The target was NrdH-redoxin from Actinomycetes: MVAKTSHERGLRTVDSVTETNESPGARVLLLGRPGCHLCDDARAVVAAVCAELGVGWTERSIDGDPELQRRYGEQIPVTFVDGAQHDFWRVDADRLRRALTGAL

The starting design was an 89-residue minibinder: DSLMGLLRHIRRAERVAKELLRRVEARDWRGNPKLRRLVFLLGNAIDVAVEFREMIENGIPPSEEKLEYMRAFVRVFRRIEREARRELQ

Co-folded model of the target and the binder:
């Protein structure tokens, strides 16, 4: 019997459901999916810019959500800033920085 | 569906995205969420189109995976173009 996880004797182990890693105050959302190489590159840029500016970000998979797949599946990875779609496929660090600092 | 046909569509997307971006930026776009979104999407589309165009024009044969991305870009840009024209009418 697989114990719950973990560290103590009974906690859940597995984060197969992945997707509630929302930070409080997260301003940037990266929509992606597992196995997506462009998503890895975009994540690196989002993480670096957000760390530089001290702002939160989160990531969500479109897997398991047919409406997100229909709407964004060909654009993945998609970056949202403050709830508005910002970039797709690539993330330009300067554009992201400007959107987050209000220098638009 | 040929590489030259794809290049033609990518060149069009670059040209049209640049024109649409100038038109959106001529409006008071900073106070308009729909226009702000289009400024970012059109800027991104220009960058992608330039990258794909330069790859083909420099004689770098695209992998089949890259060709799929180029085809998807053409479809994605058509959606962005339609939205932009709707907002600019």
């Amino acid at each position: 019997m697989v114990a719950k996880t973990s560290h103590e004797r009974g906690l859940r182990t597995v984060d197969s459901v992945t997707e509630t890693n929302e930070s409080p105050g997260a301003r940037v959302l990266l929509l992606g999916r597992p196995g997506c190489h462009l998503c890895d590159d975009a994540r690196a840029v989002v993480a670096a810019v957000c760390a530089e500016l001290g702002v939160g970000w989160t990531e969500r998979s479109i897997d398991g959500d047919p409406e997100l797949q229909r709407r964004y599946g060909e654009q993945i990875p998609v970056t949202f800033v403050d709830g508005a779609q910002h970039d797709f496929w690539r993330v330009d660090a300067d554009r992201l920085r400007r959107a987050l600092t209000g220098a638009l | 569906d040929s590489l030259m046909g794809l290049l033609r569509h990518i060149r069009r997307a670059e040209r049209v995205a640049k024109e649409l971006l100038r038109r959106v930026e001529a409006r008071d776009w900073r106070g308009n969420p729909k226009l702000r979104r289009l400024v970012f999407l059109l800027g991104n589309a220009i960058d992608v189109a330039v990258e794909f165009r330069e790859m083909i024009e420099n004689g770098i044969p695209p992998s089949e995976e890259k060709l799929e991305y180029m085809r998807a870009f053409v479809r994605v840009f058509r959606r962005i173009e339609r939205e932009a024209r709707r907002e600019l009418q």

The site centred on a target strand carrying Q85, H86, D87 and F88, plus W89 and R90 in the following loop. Target helices contributed L38, E74, Q75 and R95, and the chain ended at L104. The binder laid its second and third helices across this mix of aromatic and polar groups. Nothing here was measured, so every structure and outcome is a computed prediction. Each variant was built on the best design so far, which I'll call the baseline.

The first variant combined F to V at position 73 with R to N at position 75, both in helix 3. Binder F73 had rested against target F88 and W89, while R75 formed a salt bridge with target E74. The prediction read: probably a worse binder. No reliable pose emerged, so there were no new contacts to inspect. Losing either aromatic bulk or the charge pair could have been responsible, and neither edit was kept.

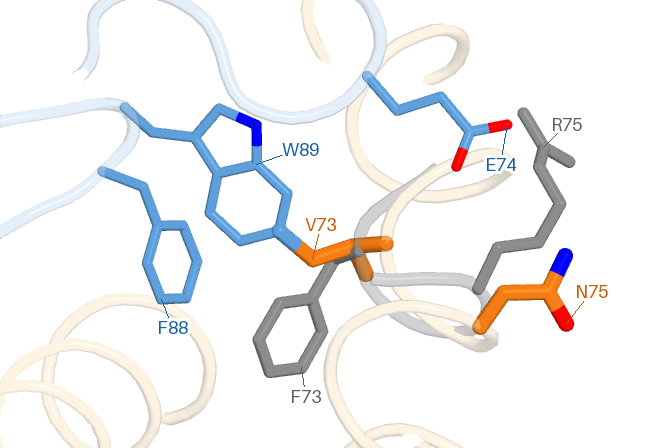
F to V at position 73 and R to N at position 75 near target E74, F88 and W89, with old side chains gray, new ones orange and target residues blue. In every panel, a dashed line is a polar contact in that particular model; some don't hold up in repeat predictions, and the text doesn't count them.

Next came E to M at position 51 in helix 2, with Y to K at position 69 in helix 3. Binder E51 had paired with target R90, and Y69 had leaned on target L38 and W89. The edits were evaluated together, and the predicted effect on binding was unfavorable. The binder could not be placed with confidence. Removing a salt bridge and putting a charge against a hydrophobic patch were both plausible costs, but they could not be separated.

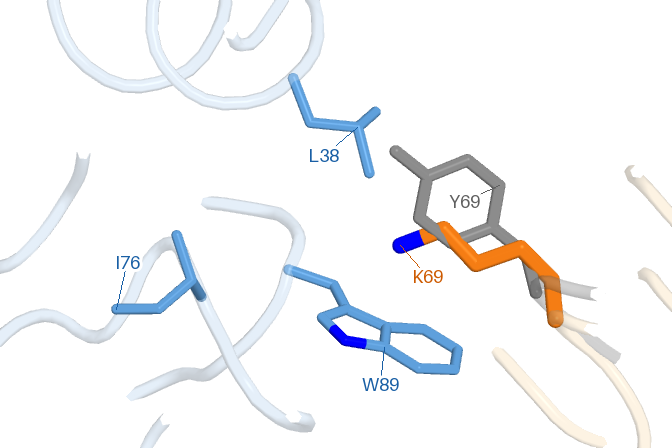
Y to K at position 69, beside target L38, I76 and W89.

R to K at position 75 changed only the binder's salt-bridge partner for target E74. In this binder, the swap was predicted to reduce binding, and the docking arrangement was uncertain. Since lysine kept the positive charge, the position probably depended on arginine's reach or its broad, hydrogen-bonding guanidinium group.

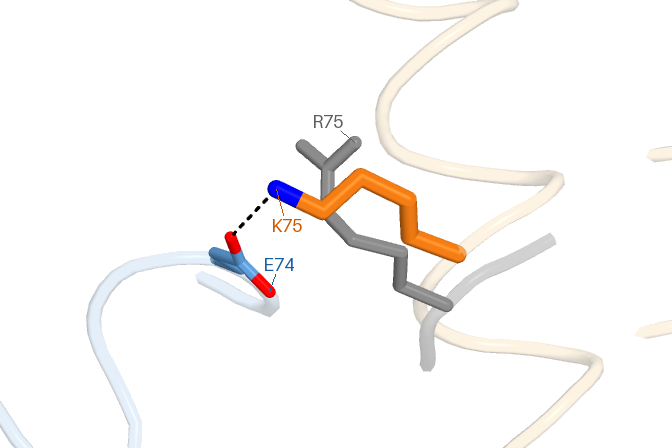
R to K at position 75, with target E74.

R to F at position 30 altered a binder loop residue that had touched target L104 and hydrogen-bonded to its backbone. For this variant, expected binding was on par with the baseline's. The phenylalanine lay against target G102 and L104 without the hydrogen bond, suggesting a roughly even trade of polar contact for packing. The starting design remained the baseline.

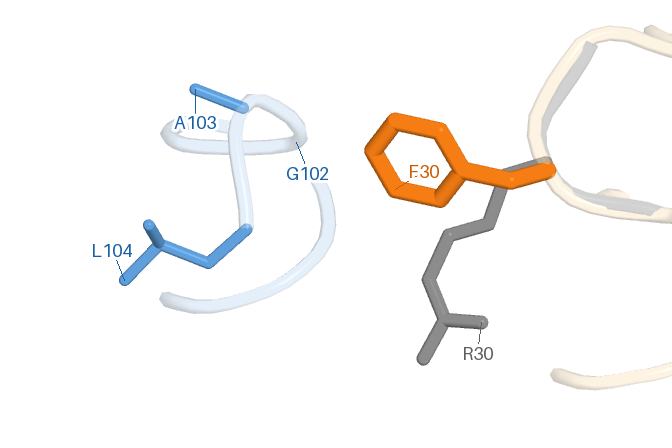
R to F at position 30 near target G102, A103 and L104, with the old binder superimposed on the new pose.

F to T at position 40 came with L to S at position 41, both in helix 2. Binder F40 had contacted target H86, A99 and L104, and L41 had sat against target Q85. The computed verdict: probably a weaker binder. There was no trustworthy pose. Making adjacent hydrophobic residues small and polar may have removed too much packing or weakened the helix, though neither edit could be blamed individually.

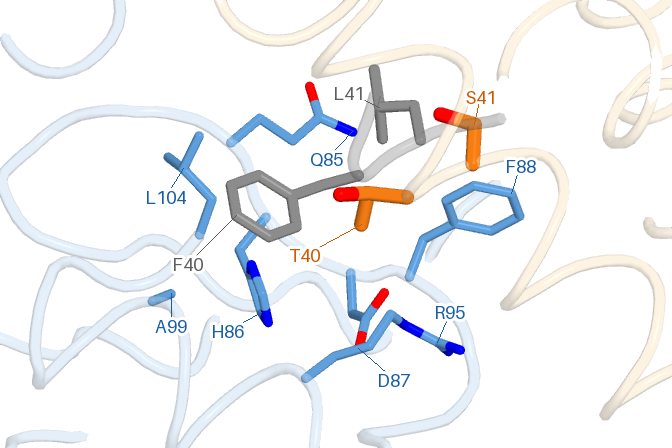
F to T at position 40 and L to S at position 41, with target Q85 through F88, R95, A99 and L104.

F to N at position 40 removed the same ring from target H86, A99 and L104, this time leaving binder L41 alone. When its effect on binding was modelled, the call was favorable. N40 retained contact only with target H86. Elsewhere, binder L41 gained packing against target D87, while binder N44 lost its hydrogen bond to that aspartate. These contacts did not clearly explain the gain, although a smaller polar residue may have fitted more comfortably beside the strand. This variant became the baseline.

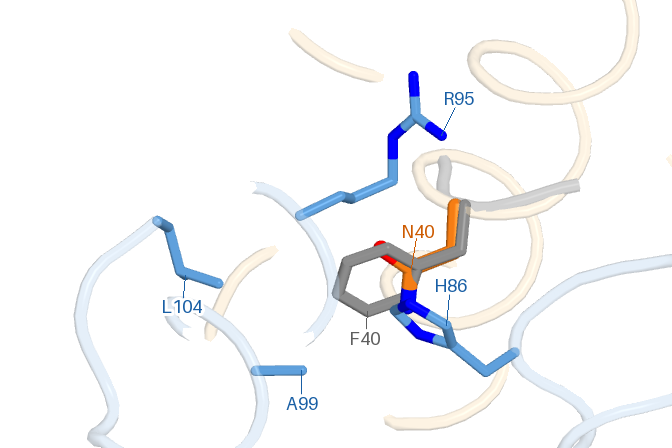
F to N at position 40, among target H86, R95, A99 and L104.

R to H at position 30 was then paired with D to F at position 47. The binder's loop arginine had touched target L104, while D47 in helix 2 had formed a salt bridge with target R95, close to the like-charged target D92. In this binder, the pair was predicted to reduce binding sharply, and no dependable pose was found. A bulky ring among charged residues was a reasonable suspect, especially as position 30 had tolerated phenylalanine, but the histidine could not be cleared.

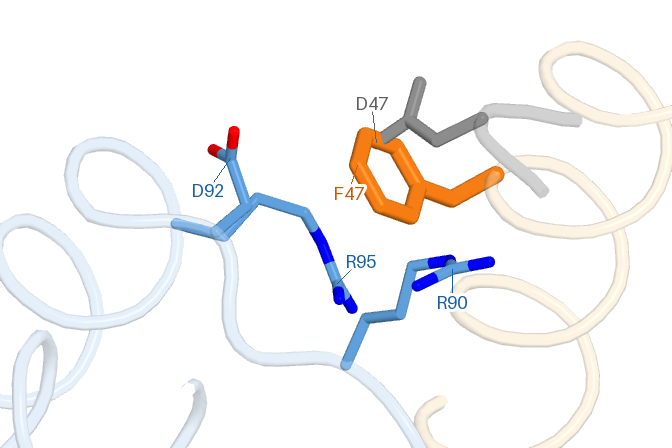
D to F at position 47, near target R90, D92 and R95.

Another variant joined N to R at position 44 in helix 2 with Y to F at position 69. Binder N44 had packed against target F88 and hydrogen-bonded to its backbone, and Y69 had covered target L38 and W89. For this variant, binding was expected to be far stronger than the baseline's, and both edits were carried forward.

Each new residue kept its predecessor's contacts, although R44 came close to the positive target R90. Binder N40 gained a hydrogen bond to the backbone of target Q85, and its own backbone bonded to target R95. Binder V48 shifted from target W89 to F88, binder I80 lost touch with target F88, and binder D47 lost its salt bridge. The interface seemed to have settled differently along the strand, but this variant alone could not say which edit mattered.

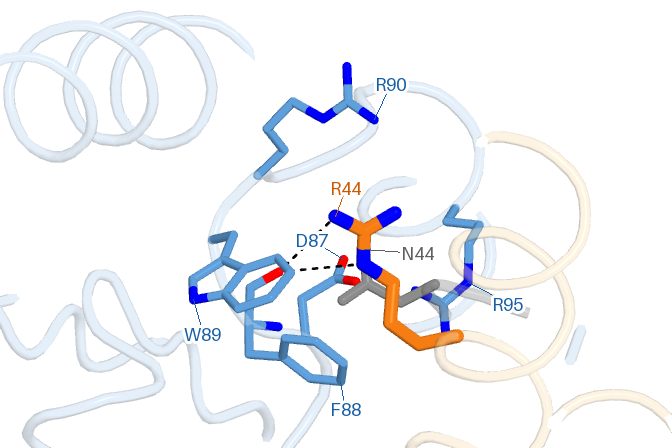
N to R at position 44, with target D87, F88, W89, R90 and R95.

L to Y at position 41 enlarged a binder residue that had rested on target Q85. The prediction here: probably a neutral change. The tyrosine hydrogen-bonded to target Q85 and lay along the strand through F88. Meanwhile, binder N40 switched its hydrogen bond from the backbone of target Q85 to that of H86, and binder R44 lost its bond to the backbone of target F88. Gains and losses may have cancelled, and the leucine stayed.

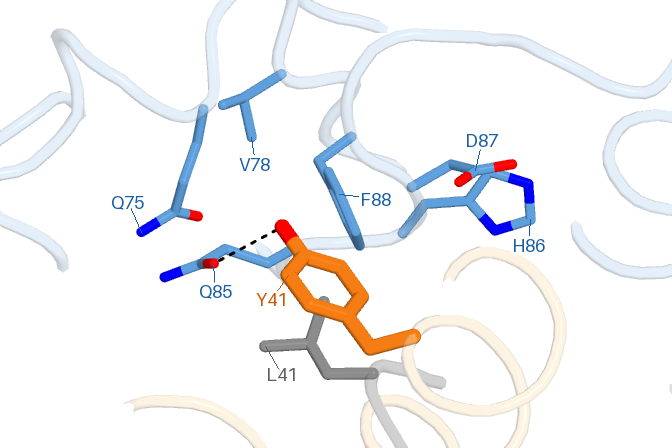
L to Y at position 41, beside target Q75, V78 and Q85 through F88.

R to Y at position 37 replaced a helix 2 arginine that had both hydrogen-bonded to target Q85 and packed against it. On evaluation, the predicted effect on binding was strongly unfavorable. The tyrosine still touched target Q85 but hydrogen-bonded to target R71 instead. Binder N40 also lost its backbone bond to target R95, and binder V48 came away from target F88. The arginine's bond to Q85 may have helped hold the helix in position.

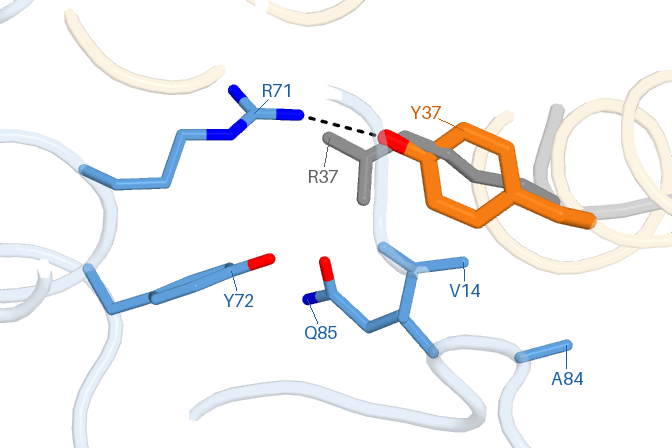
R to Y at position 37, with target V14, R71, Y72, A84 and Q85.

I to F at position 10 fell in helix 1, where the isoleucine had made no consistent contact with the target. In this binder, the edit was predicted to boost binding. The phenylalanine had no lasting target contact either, so the interface offered no explanation. Better packing within the binder was one untested possibility. F10 joined the baseline.

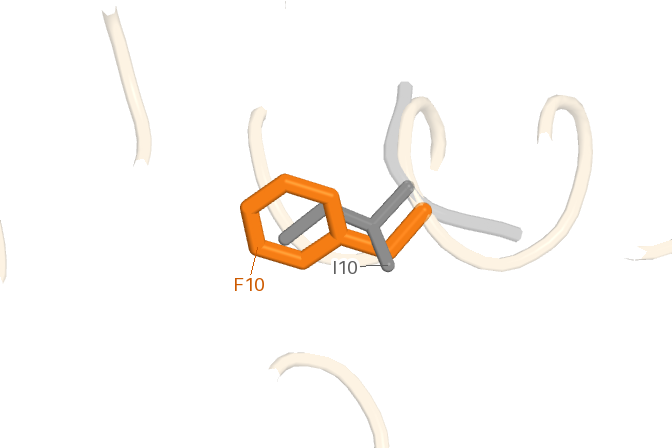
I to F at position 10, with no target residue near enough to draw.

R to N at position 44 restored the original residue, removing an arginine that had lain against target F88 and bonded to its backbone. For this variant, expected binding was far weaker than the baseline's. Yet the asparagine hydrogen-bonded to target D87 and the backbones of target F88 and R90, and binder D47 regained its salt bridge. The losses lay elsewhere, as binder N40 and R79 gave up their bonds to the backbones of target Q85 and R71, respectively. With binder F69 unchanged, this isolated R44 as important, perhaps for how it seated the whole binder.

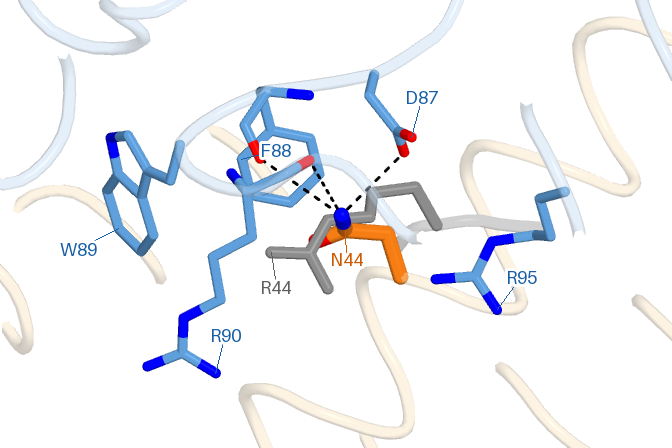
R to N at position 44, near target D87 through R90 and R95.

R to N at position 44 was also tried with K to E at position 66 in helix 3. Binder R44 had engaged target F88, and K66 had sat near the like-charged target R90. The computed verdict: probably a much worse binder. E66 found no stable partner, while N44 bonded to target D87 and the backbone of target R90. The same bonds from binder N40 and R79 disappeared again. Losing the arginine was the likely cause, and removing the apparent repulsion at position 66 did not rescue it.

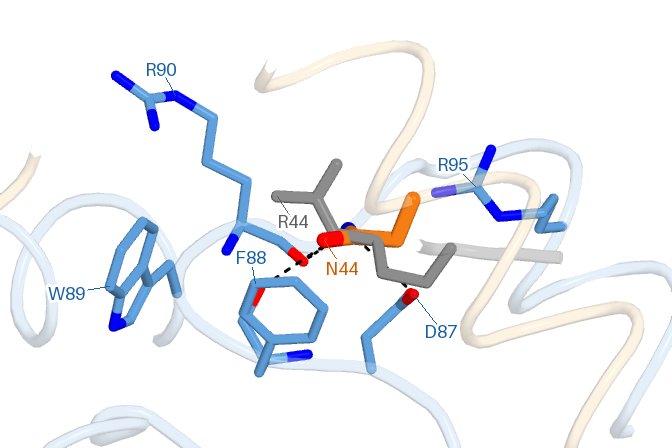
R to N at position 44 in the paired variant, with target D87, F88, W89, R90 and R95.

R to F at position 37 removed the arginine that had packed against and hydrogen-bonded to target Q85 while sitting near the positive target R71. Its effect on binding was modelled, and the call was strongly unfavorable. The phenylalanine kept the packing but could not supply the hydrogen bond, and binder L41 lost contact with target F88. As with tyrosine, merely covering Q85 appeared insufficient.

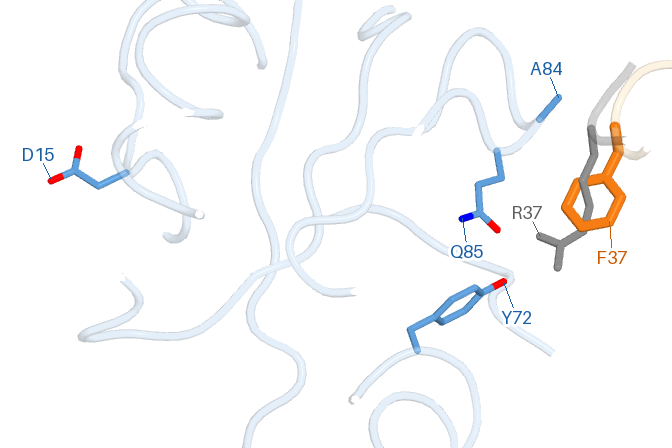
R to F at position 37, beside target D15, Y72, A84 and Q85.

R to K at position 36 shortened a helix 2 side chain that had hydrogen-bonded to the backbone of target D82. In this binder, the edit left predicted binding essentially unchanged. The lysine only grazed target A84, which suggested that the lost bond had contributed little. The baseline kept its arginine.

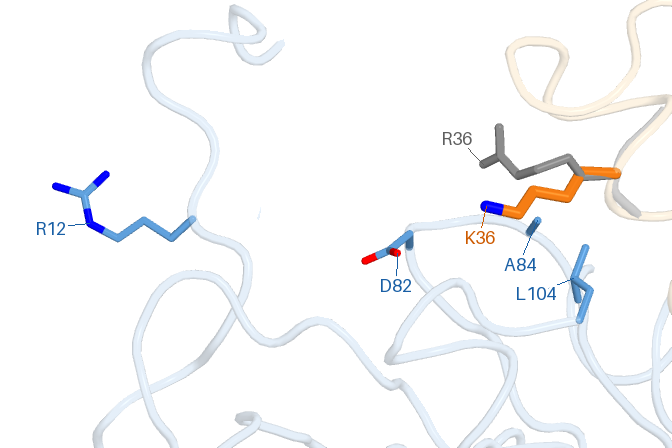
R to K at position 36, with target R12, D82, A84 and L104.

F to I at position 69 replaced the binder ring that had spanned target L38 and W89. For this variant, binding was expected to be weaker than the baseline's. The isoleucine reached W89 but no longer L38, and binder R79 traded its bond to the backbone of target R71 for a salt bridge with target E74. The shorter, branched side chain probably covered the hydrophobic patch less well, and F69 stayed.

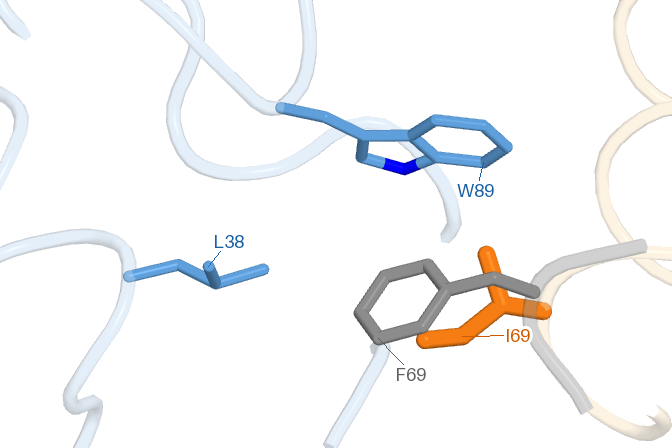
F to I at position 69, with target L38 and W89.

The best design overall carried I to F at position 10, F to N at position 40, N to R at position 44 and Y to F at position 69. It had a confidently modelled interface and was predicted to be a far better binder than the start.

Its sequence was: DSLMGLLRHFRRAERVAKELLRRVEARDWRGNPKLRRLVNLLGRAIDVAVEFREMIENGIPPSEEKLEFMRAFVRVFRRIEREARRELQ

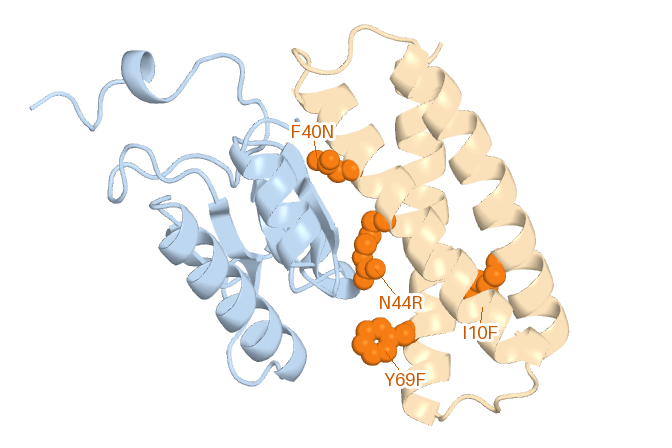
The whole final complex, with the target pale blue, the binder pale orange and side chains that differ from the start as orange spheres.

For this target, the predictions favored a helix laid along the Q85 to F88 strand and held by well-placed hydrogen bonds. That meant arginine at binder position 37 for target Q85, a small polar asparagine at 40 beside target H86, and arginine at 44 against target F88. Leucine sufficed at 41. They also favored hydrophobic cover for target L38, F88 and W89, with an aromatic ring at binder position 69 and arginine at 75 for the nearby target E74. Binder V48, F52, A72, F73 and V76 completed that cover, though none was tested alone. Away from the interface, phenylalanine was preferred to isoleucine at position 10.

The predictions argued against aromatics at binder position 37, asparagine at 44, isoleucine at 69 and even lysine at 75, whereas positions 30 and 36 each tolerated a substitution. They also gave no reason to chase extra local contacts or remove every like-charge neighbor, since arginines at 37 and 44 were strongly favored even though each had been modelled near a positive target residue.